User: The target is an HPt domain-containing protein from Bacteroidota: MMTETPNLNYIKEIAGGNEEFEQKFLSIILVEFPKEKMEYANFLADKDYLEAAKVVHKIKHKLGILSLTNAYKLAVRYEEELKYGNTQLQTAFDAVLGTVEEFIKDIHQ

The starting binder is a nanobody: QVQLQESGGGLVQPGGSLRLSCAASGFPVDEYVVGWVRQAPGEGREWVSAIFPYDGSTYYADSVKGRFTIARDNVKNTLYLLMDSLKSDDTAVYYCARVPLVDERSGGSPLYWGQGTQVTVSS

Predicted starting complex, target first:
Amino acid sequence: MMTETPNLNYIKEIAGGNEEFEQKFLSIILVEFPKEKMEYANFLADKDYLEAAKVVHKIKHKLGILSLTNAYKLAVRYEEELKYGNTQLQTAFDAVLGTVEEFIKDIHQ
Amino acid sequence: QVQLQESGGGLVQPGGSLRLSCAASGFPVDEYVVGWVRQAPGEGREWVSAIFPYDGSTYYADSVKGRFTIARDNVKNTLYLLMDSLKSDDTAVYYCARVPLVDERSGGSPLYWGQGTQVTVSS
């Protein structure tokens, strides 16, 4: 069970008080993450583990931007294990995706 | 080792054009948020433009929209800022910047950036 939650603290730090940049950064994540989650799920269902790993690579960067340090580390491991066809971390990673998806839905509303 | 080296600044007349370049090393320029931050004398820093990983979505500050264009050359691993219709208000030091990953943060600075290049718009 994760003890950290997605938040905008890192985005705010990067933006250094520039609200236009902060909002653009967030808007890109809100658009890209659902697409990446769908791509990941599709490649995983097709057992295309190398392509799934490439999508996990993109997703892990977004986890870091949303201040999810432990989820980022999990994703680094999962990306590498997927390259060998090892899906043992799938359940843990899917839980992370669900947490981010809930965060994104809250922001859209 | 992450390095960013800006070039292309100079003195230009109002209405003139410049192209800034940023040679990036130690990371692939298309996998990170990279962009340009400027600082005028006596002012805080301002994100001018940024380009986002992979798809290349762009951000422009309202003050430069329609006049500046950010571009990324993944083969040369180089970031550009094409500046047209320059105004005196564009006078600043321009820094190429990269957003660090969460595991790259150490000490004070939230960004990787170079030493900057001076742009001066004056008649």

How does it sit on the target?

Expert: All structures and outcomes here are computed predictions, with no laboratory measurement behind them. Residues are numbered sequentially along each chain, not by an antibody scheme.

The nanobody covers a mostly helical surface. Its Val33, Trp47, Ala50, Phe52 and Tyr59 gather around a hydrophobic patch formed by target Phe21, Phe25 and Ile28. In CDR1, Glu31 hydrogen-bonds to target His57. CDR3 stretches from target Tyr10, Glu13 and Ile14 across to His61, Thr69 and Tyr72.

User: What's the binding verdict on Arg105Gly in CDR3?

Expert: No real change is predicted, so the starting design remains the current lead. Arg105 rests against target Tyr10 and forms a salt bridge with target Glu13, while glycine makes no lasting contact. Those interactions apparently add little net benefit from this position.

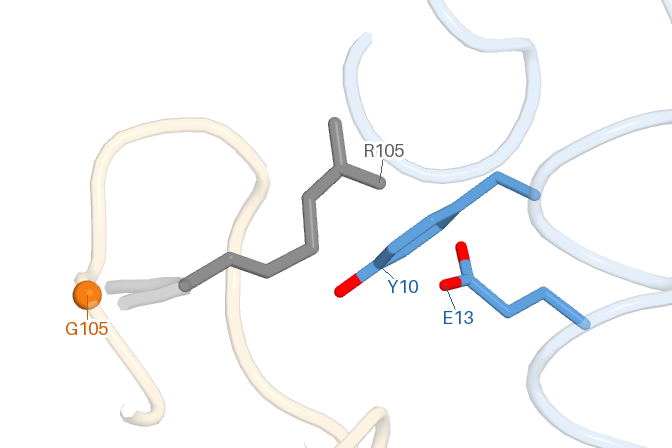
Arg105Gly beside target Tyr10 and Glu13, with the old side chain gray, the new one orange and target residues blue. The close-ups each come from a single predicted structure, whose polar contacts are dashed; the discussion ignores those that don't recur across predictions.

User: Is the Pro100Ile design likely to gain or lose affinity?

Expert: It is predicted to gain affinity and becomes the current lead. Both residues hydrogen-bond to target Tyr10 through the CDR3 backbone, but binder Pro110 now also lies against target Tyr10 and Ile14. Exchanging proline's constrained ring for a branched aliphatic side chain may let the loop settle more closely.

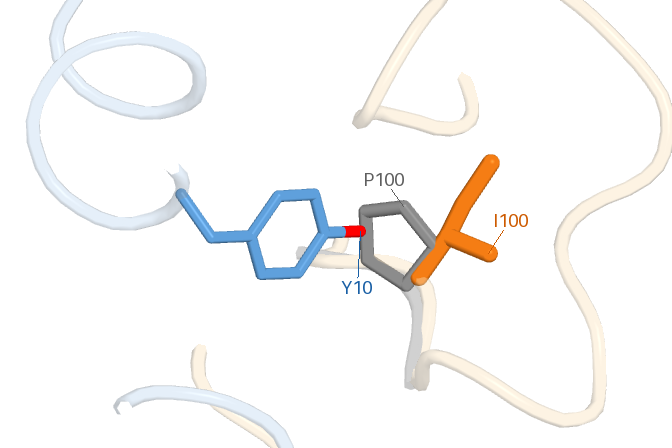
Pro100Ile with target Tyr10.

User: How does Leu101Asp change binding?

Expert: It leaves predicted binding as is, and the lead keeps leucine. In CDR3, Leu101 leans on target His61. Aspartate hydrogen-bonds to target His61 and Tyr72 and also sits against that tyrosine. The new bonds may only repay the cost of drawing a charged group out of water.

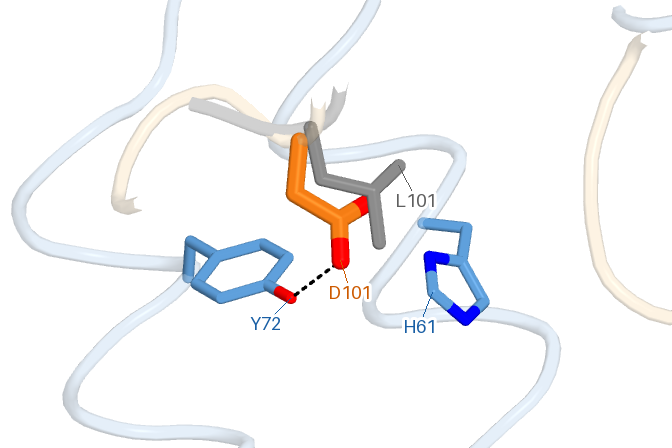
Leu101Asp with target His61 and Tyr72.

User: Could Phe52Tyr in CDR2 weaken the interaction?

Expert: Yes, it is predicted to weaken it, so Phe52 stays. In the current lead, phenylalanine nestles among target Phe21, Phe25 and Ile28. Tyrosine keeps the latter two but trades Phe21 for target Lys24. Its hydroxyl probably suits this greasy patch poorly and shifts the ring.

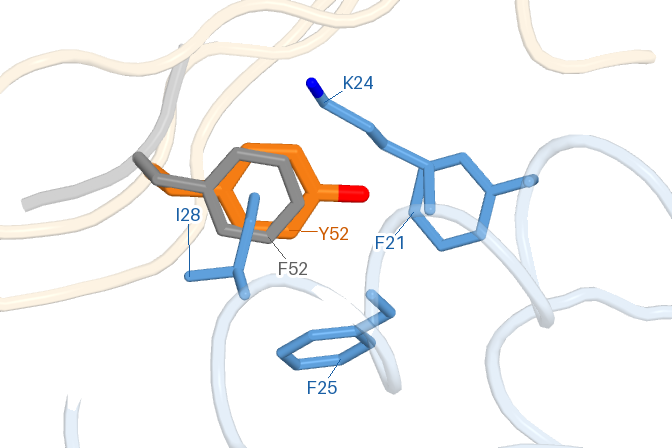
Phe52Tyr with target Phe21, Lys24, Phe25 and Ile28.

User: Is complex formation favoured or disfavoured by Asp103Arg?

Expert: Favoured in the prediction, and this replacement joins Pro100Ile in the current lead. Aspartate at this CDR3 position lies against target Tyr72. Arginine instead lies along target Tyr10 and forms a salt bridge with target Glu13.

Binder Val102 loses contact with target Tyr10 and Gly64, and binder Arg105 also leaves Tyr10. A long, positive side chain that reaches both an aromatic ring and a carboxylate seems to outweigh those losses.

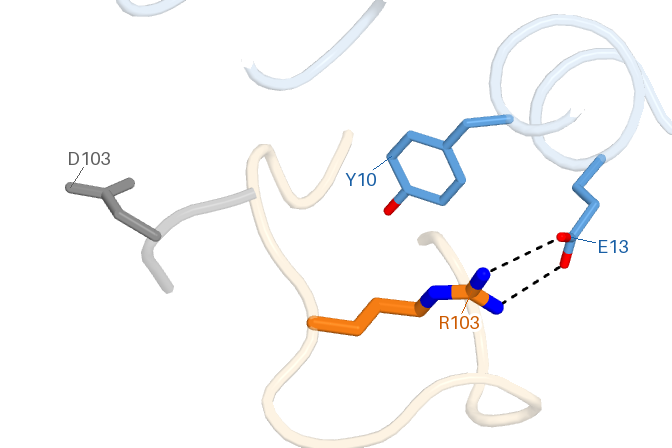
Asp103Arg with target Tyr10 and Glu13, the old binder laid onto the new pose.

User: What's the verdict on Tyr54Leu in CDR2?

Expert: Unfavourable: predicted binding is weaker, and the lead is unchanged. Tyr54 rests on target Lys58. Leucine keeps that contact and adds target Glu32, while binder Pro110 picks up target Glu13. These added contacts do not explain the decline.

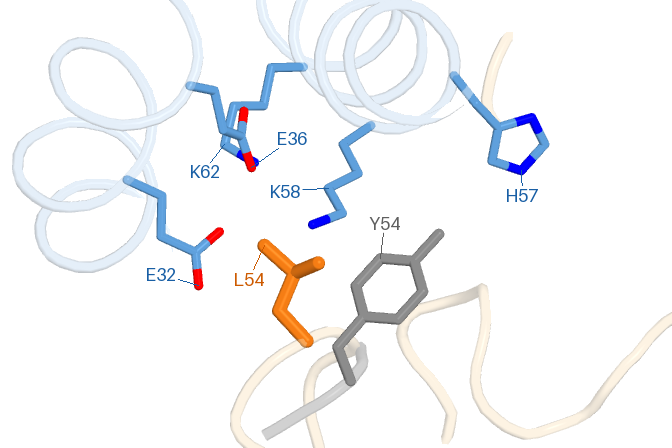
Tyr54Leu with target Glu32, Glu36, His57, Lys58 and Lys62.

User: Assess whether Val99Tyr is likely to gain or lose affinity.

Expert: It is predicted to lose a great deal, so Val99 stays. This CDR3 valine touches target Ile14, and tyrosine extends to target Phe21 and Phe25 as well. The likely problem is a large ring with a polar tip crowding a hydrophobic space that suits valine. Touching more residues need not mean fitting better.

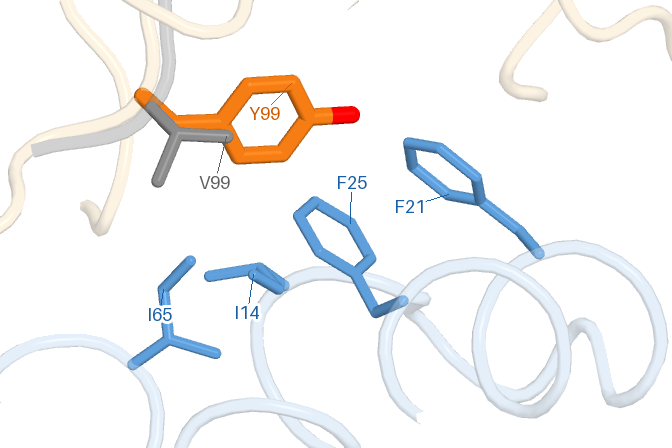
Val99Tyr with target Ile14, Phe21, Phe25 and Ile65.

User: Briefly, what does Tyr32Thr in CDR1 do to binding?

Expert: It erodes predicted binding and is not carried forward. In the current lead, Tyr32 lies against target His61, whereas threonine finds no steady partner. Binder Pro110 gains contact with target Glu13, apparently without compensating. Threonine is probably too short to replace the ring's contact with the histidine.

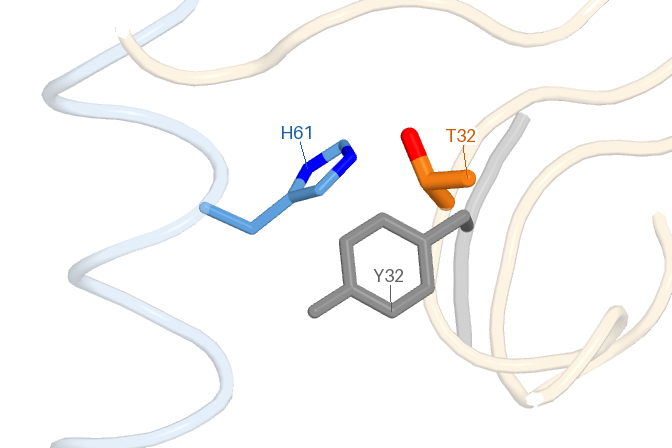
Tyr32Thr with target His61.

User: Could Arg103Tyr weaken the interaction with the target?

Expert: Yes, weaker binding is expected, and the lead keeps arginine. Tyrosine gives up target Tyr10 and the Glu13 salt bridge to sit against target Tyr72 and Lys73. Binder Val102 exchanges target Tyr72 for Gly64.

Binder Arg105 takes over both of Arg103's contacts, yet the design still falls behind. This suggests that the position supplying the arginine matters.

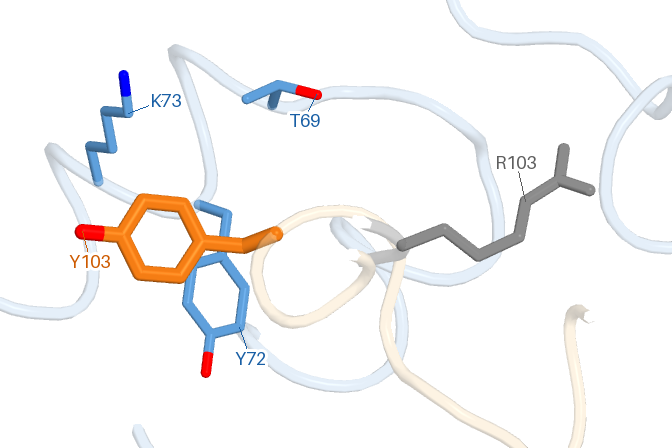
Arg103Tyr with target Thr69, Tyr72 and Lys73, the old binder laid onto the new pose.

User: Does Leu111Ile in CDR3 favour or disfavour complex formation?

Expert: Neither, according to the prediction, so the current lead stands. Both isomers only graze target Ile14, which may be why their branching matters little.

Elsewhere, binder Tyr59 gains a hydrogen bond to target Glu20, binder Asp62 meets that same glutamate, and binder Leu101 forms a backbone-to-backbone hydrogen bond with target Ile65. In exchange, binder Glu31 and Tyr32 let go of target His61, and Leu101 leaves target Tyr72. The shifts appear to cancel.

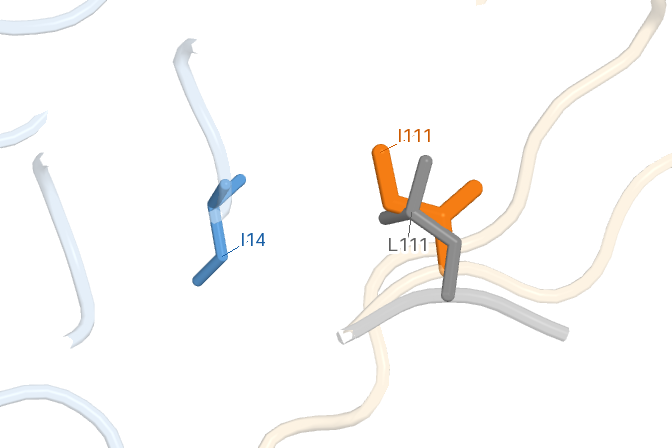
Leu111Ile with target Ile14.

User: What's the binding verdict on Arg103Gln?

Expert: Unfavourable, with weaker binding predicted, so Arg103 stays. Glutamine settles against target Tyr72, away from Tyr10 and Glu13. As in the tyrosine design, binder Arg105 steps in there, and binder Val102 moves from target Tyr72 to Gly64. Glutamine is fairly long and polar but neutral, which supports the idea that position 103 benefits from a positive charge.

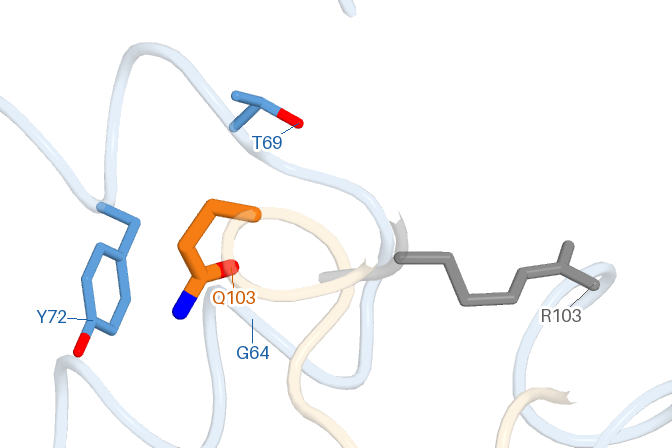
Arg103Gln with target Gly64, Thr69 and Tyr72, the old binder laid onto the new pose.

User: Would Ile100Trp be likely to gain or lose affinity?

Expert: A large loss is predicted, and the lead retains isoleucine. The backbone hydrogen bond to target Tyr10 survives, and binder Pro110 gains target Glu13. However, binder Tyr32 comes away from target His61, and binder Leu101 from target Ile65. The bulky indole may disturb how CDR3 and CDR1 sit together.

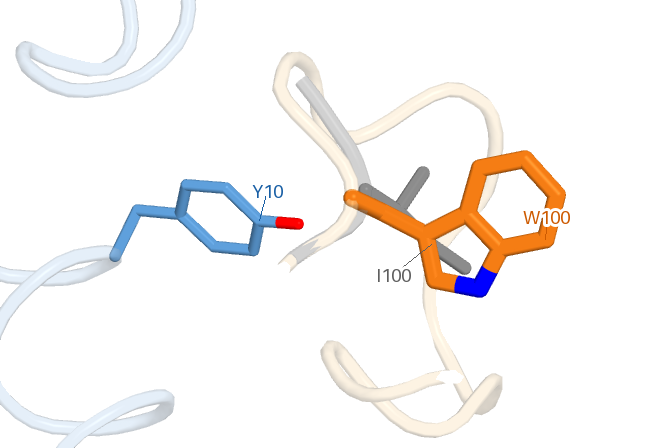
Ile100Trp with target Tyr10.

User: How does Ile100Phe change binding?

Expert: It erodes modelled binding, though less than tryptophan does, and Ile100 stays. The backbone bond to target Tyr10 again persists. Binder Leu101 gains a backbone hydrogen bond with target Ile65, while binder Val102 and Pro110 reach target Gly64 and Glu13, respectively.

Against that, binder Glu31 and Tyr32 lose target His61, and Leu101 loses target Tyr72. Both aromatic replacements cost the Tyr32 contact, suggesting that bulk here unsettles the neighbouring loop.

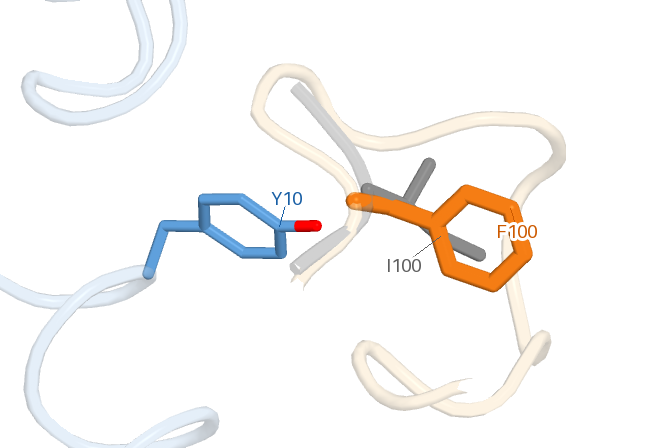
Ile100Phe with target Tyr10.

User: Could Leu101Tyr weaken the interaction?

Expert: Unlikely; predicted binding stays similar, and the lead is unchanged. Leu101 now touches target His61, Ile65 and Tyr72. Tyrosine keeps the first two, while binder Glu31 loses its backbone hydrogen bond to His61. Together with the aspartate design, this suggests that position 101 accepts quite different side chains.

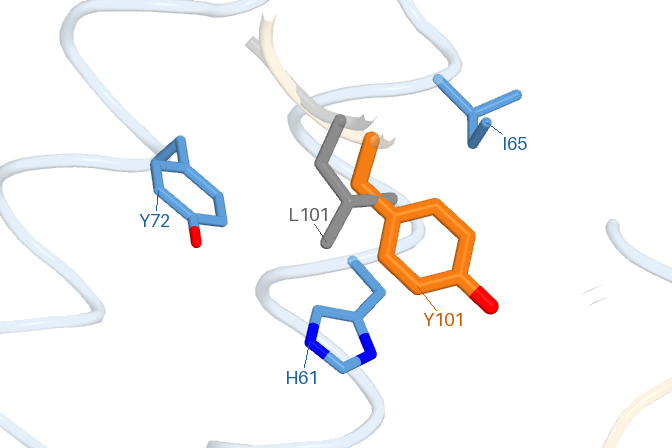
Leu101Tyr with target His61, Ile65 and Tyr72.

User: Is complex formation favoured or disfavoured by Asp55His in CDR2?

Expert: Neither; it is predicted to be about the same, so Asp55 remains. Aspartate sits near target Glu32, which is also negative. Histidine removes that pairing of like charges but only brushes the glutamate. Water may already screen the repulsion, leaving little to gain.

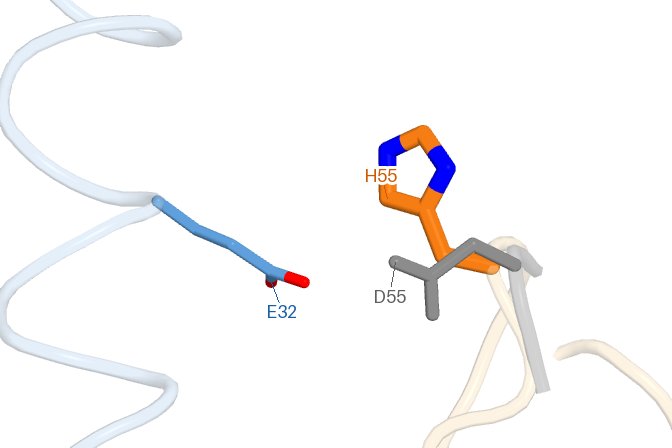
Asp55His with target Glu32.

User: What's the verdict on Tyr54Thr?

Expert: Indifferent: no real change in binding is predicted, and the current lead stands. Threonine swaps tyrosine's contact with target Lys58 for one with target Glu32, so the ring seems dispensable. Tyrosine and threonine both carry a hydroxyl, which may suit these charged surroundings better than wholly nonpolar leucine does.

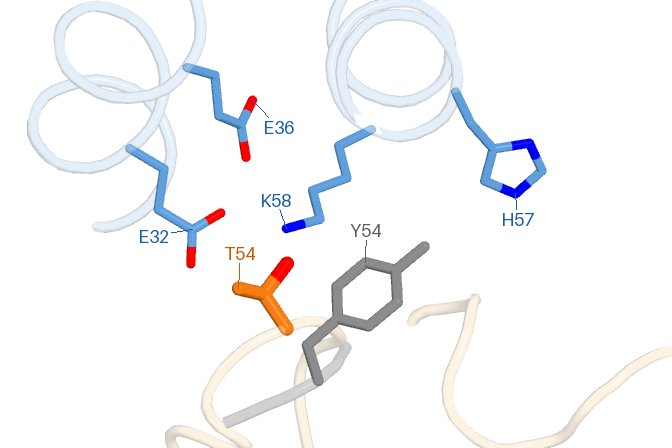
Tyr54Thr with target Glu32, Glu36, His57 and Lys58.

User: Which design comes out best overall?

Expert: The one carrying Pro100Ile and Asp103Arg. Its predicted binding is far better than the starting design's, and its interface is modelled with confidence.

Its sequence is: QVQLQESGGGLVQPGGSLRLSCAASGFPVDEYVVGWVRQAPGEGREWVSAIFPYDGSTYYADSVKGRFTIARDNVKNTLYLLMDSLKSDDTAVYYCARVILVRERSGGSPLYWGQGTQVTVSS

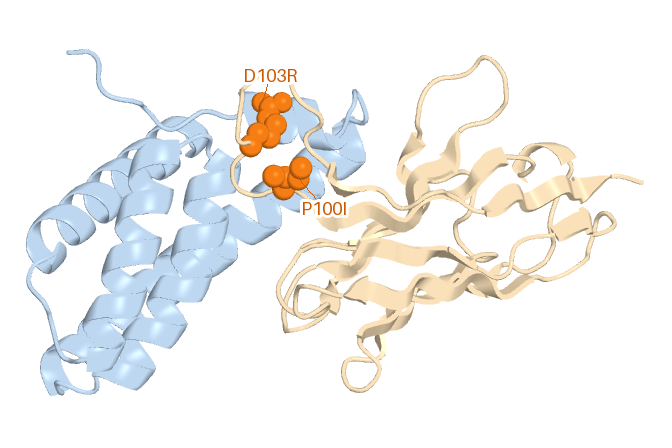
The whole final complex, with the target pale blue, the binder pale orange and binder side chains Ile100 and Arg103 as orange spheres.

User: What does this target want from a binder?

Expert: The predictions favour a snug, nonpolar fit over target Ile14, Phe21, Phe25 and Ile28, with phenylalanine at binder position 52 and compact valine at 99. Binder Val33, Trp47, Ala50 and Tyr59 also line that patch, though no replacement tests them.

In CDR3, they favour isoleucine at 100, apparently for its effect on loop shape, and arginine at 103 to reach target Tyr10 and Glu13. In CDR1, they favour Tyr32 against target His61. Binder position 54 accepts tyrosine or threonine, while 55, 101, 105 and 111 tolerate the replacements tried.

They argue most strongly against tyrosine at binder position 99 and tryptophan at 100. They also disfavour proline or phenylalanine at 100, tyrosine at 52, threonine at 32, leucine at 54, and aspartate, glutamine or tyrosine at 103.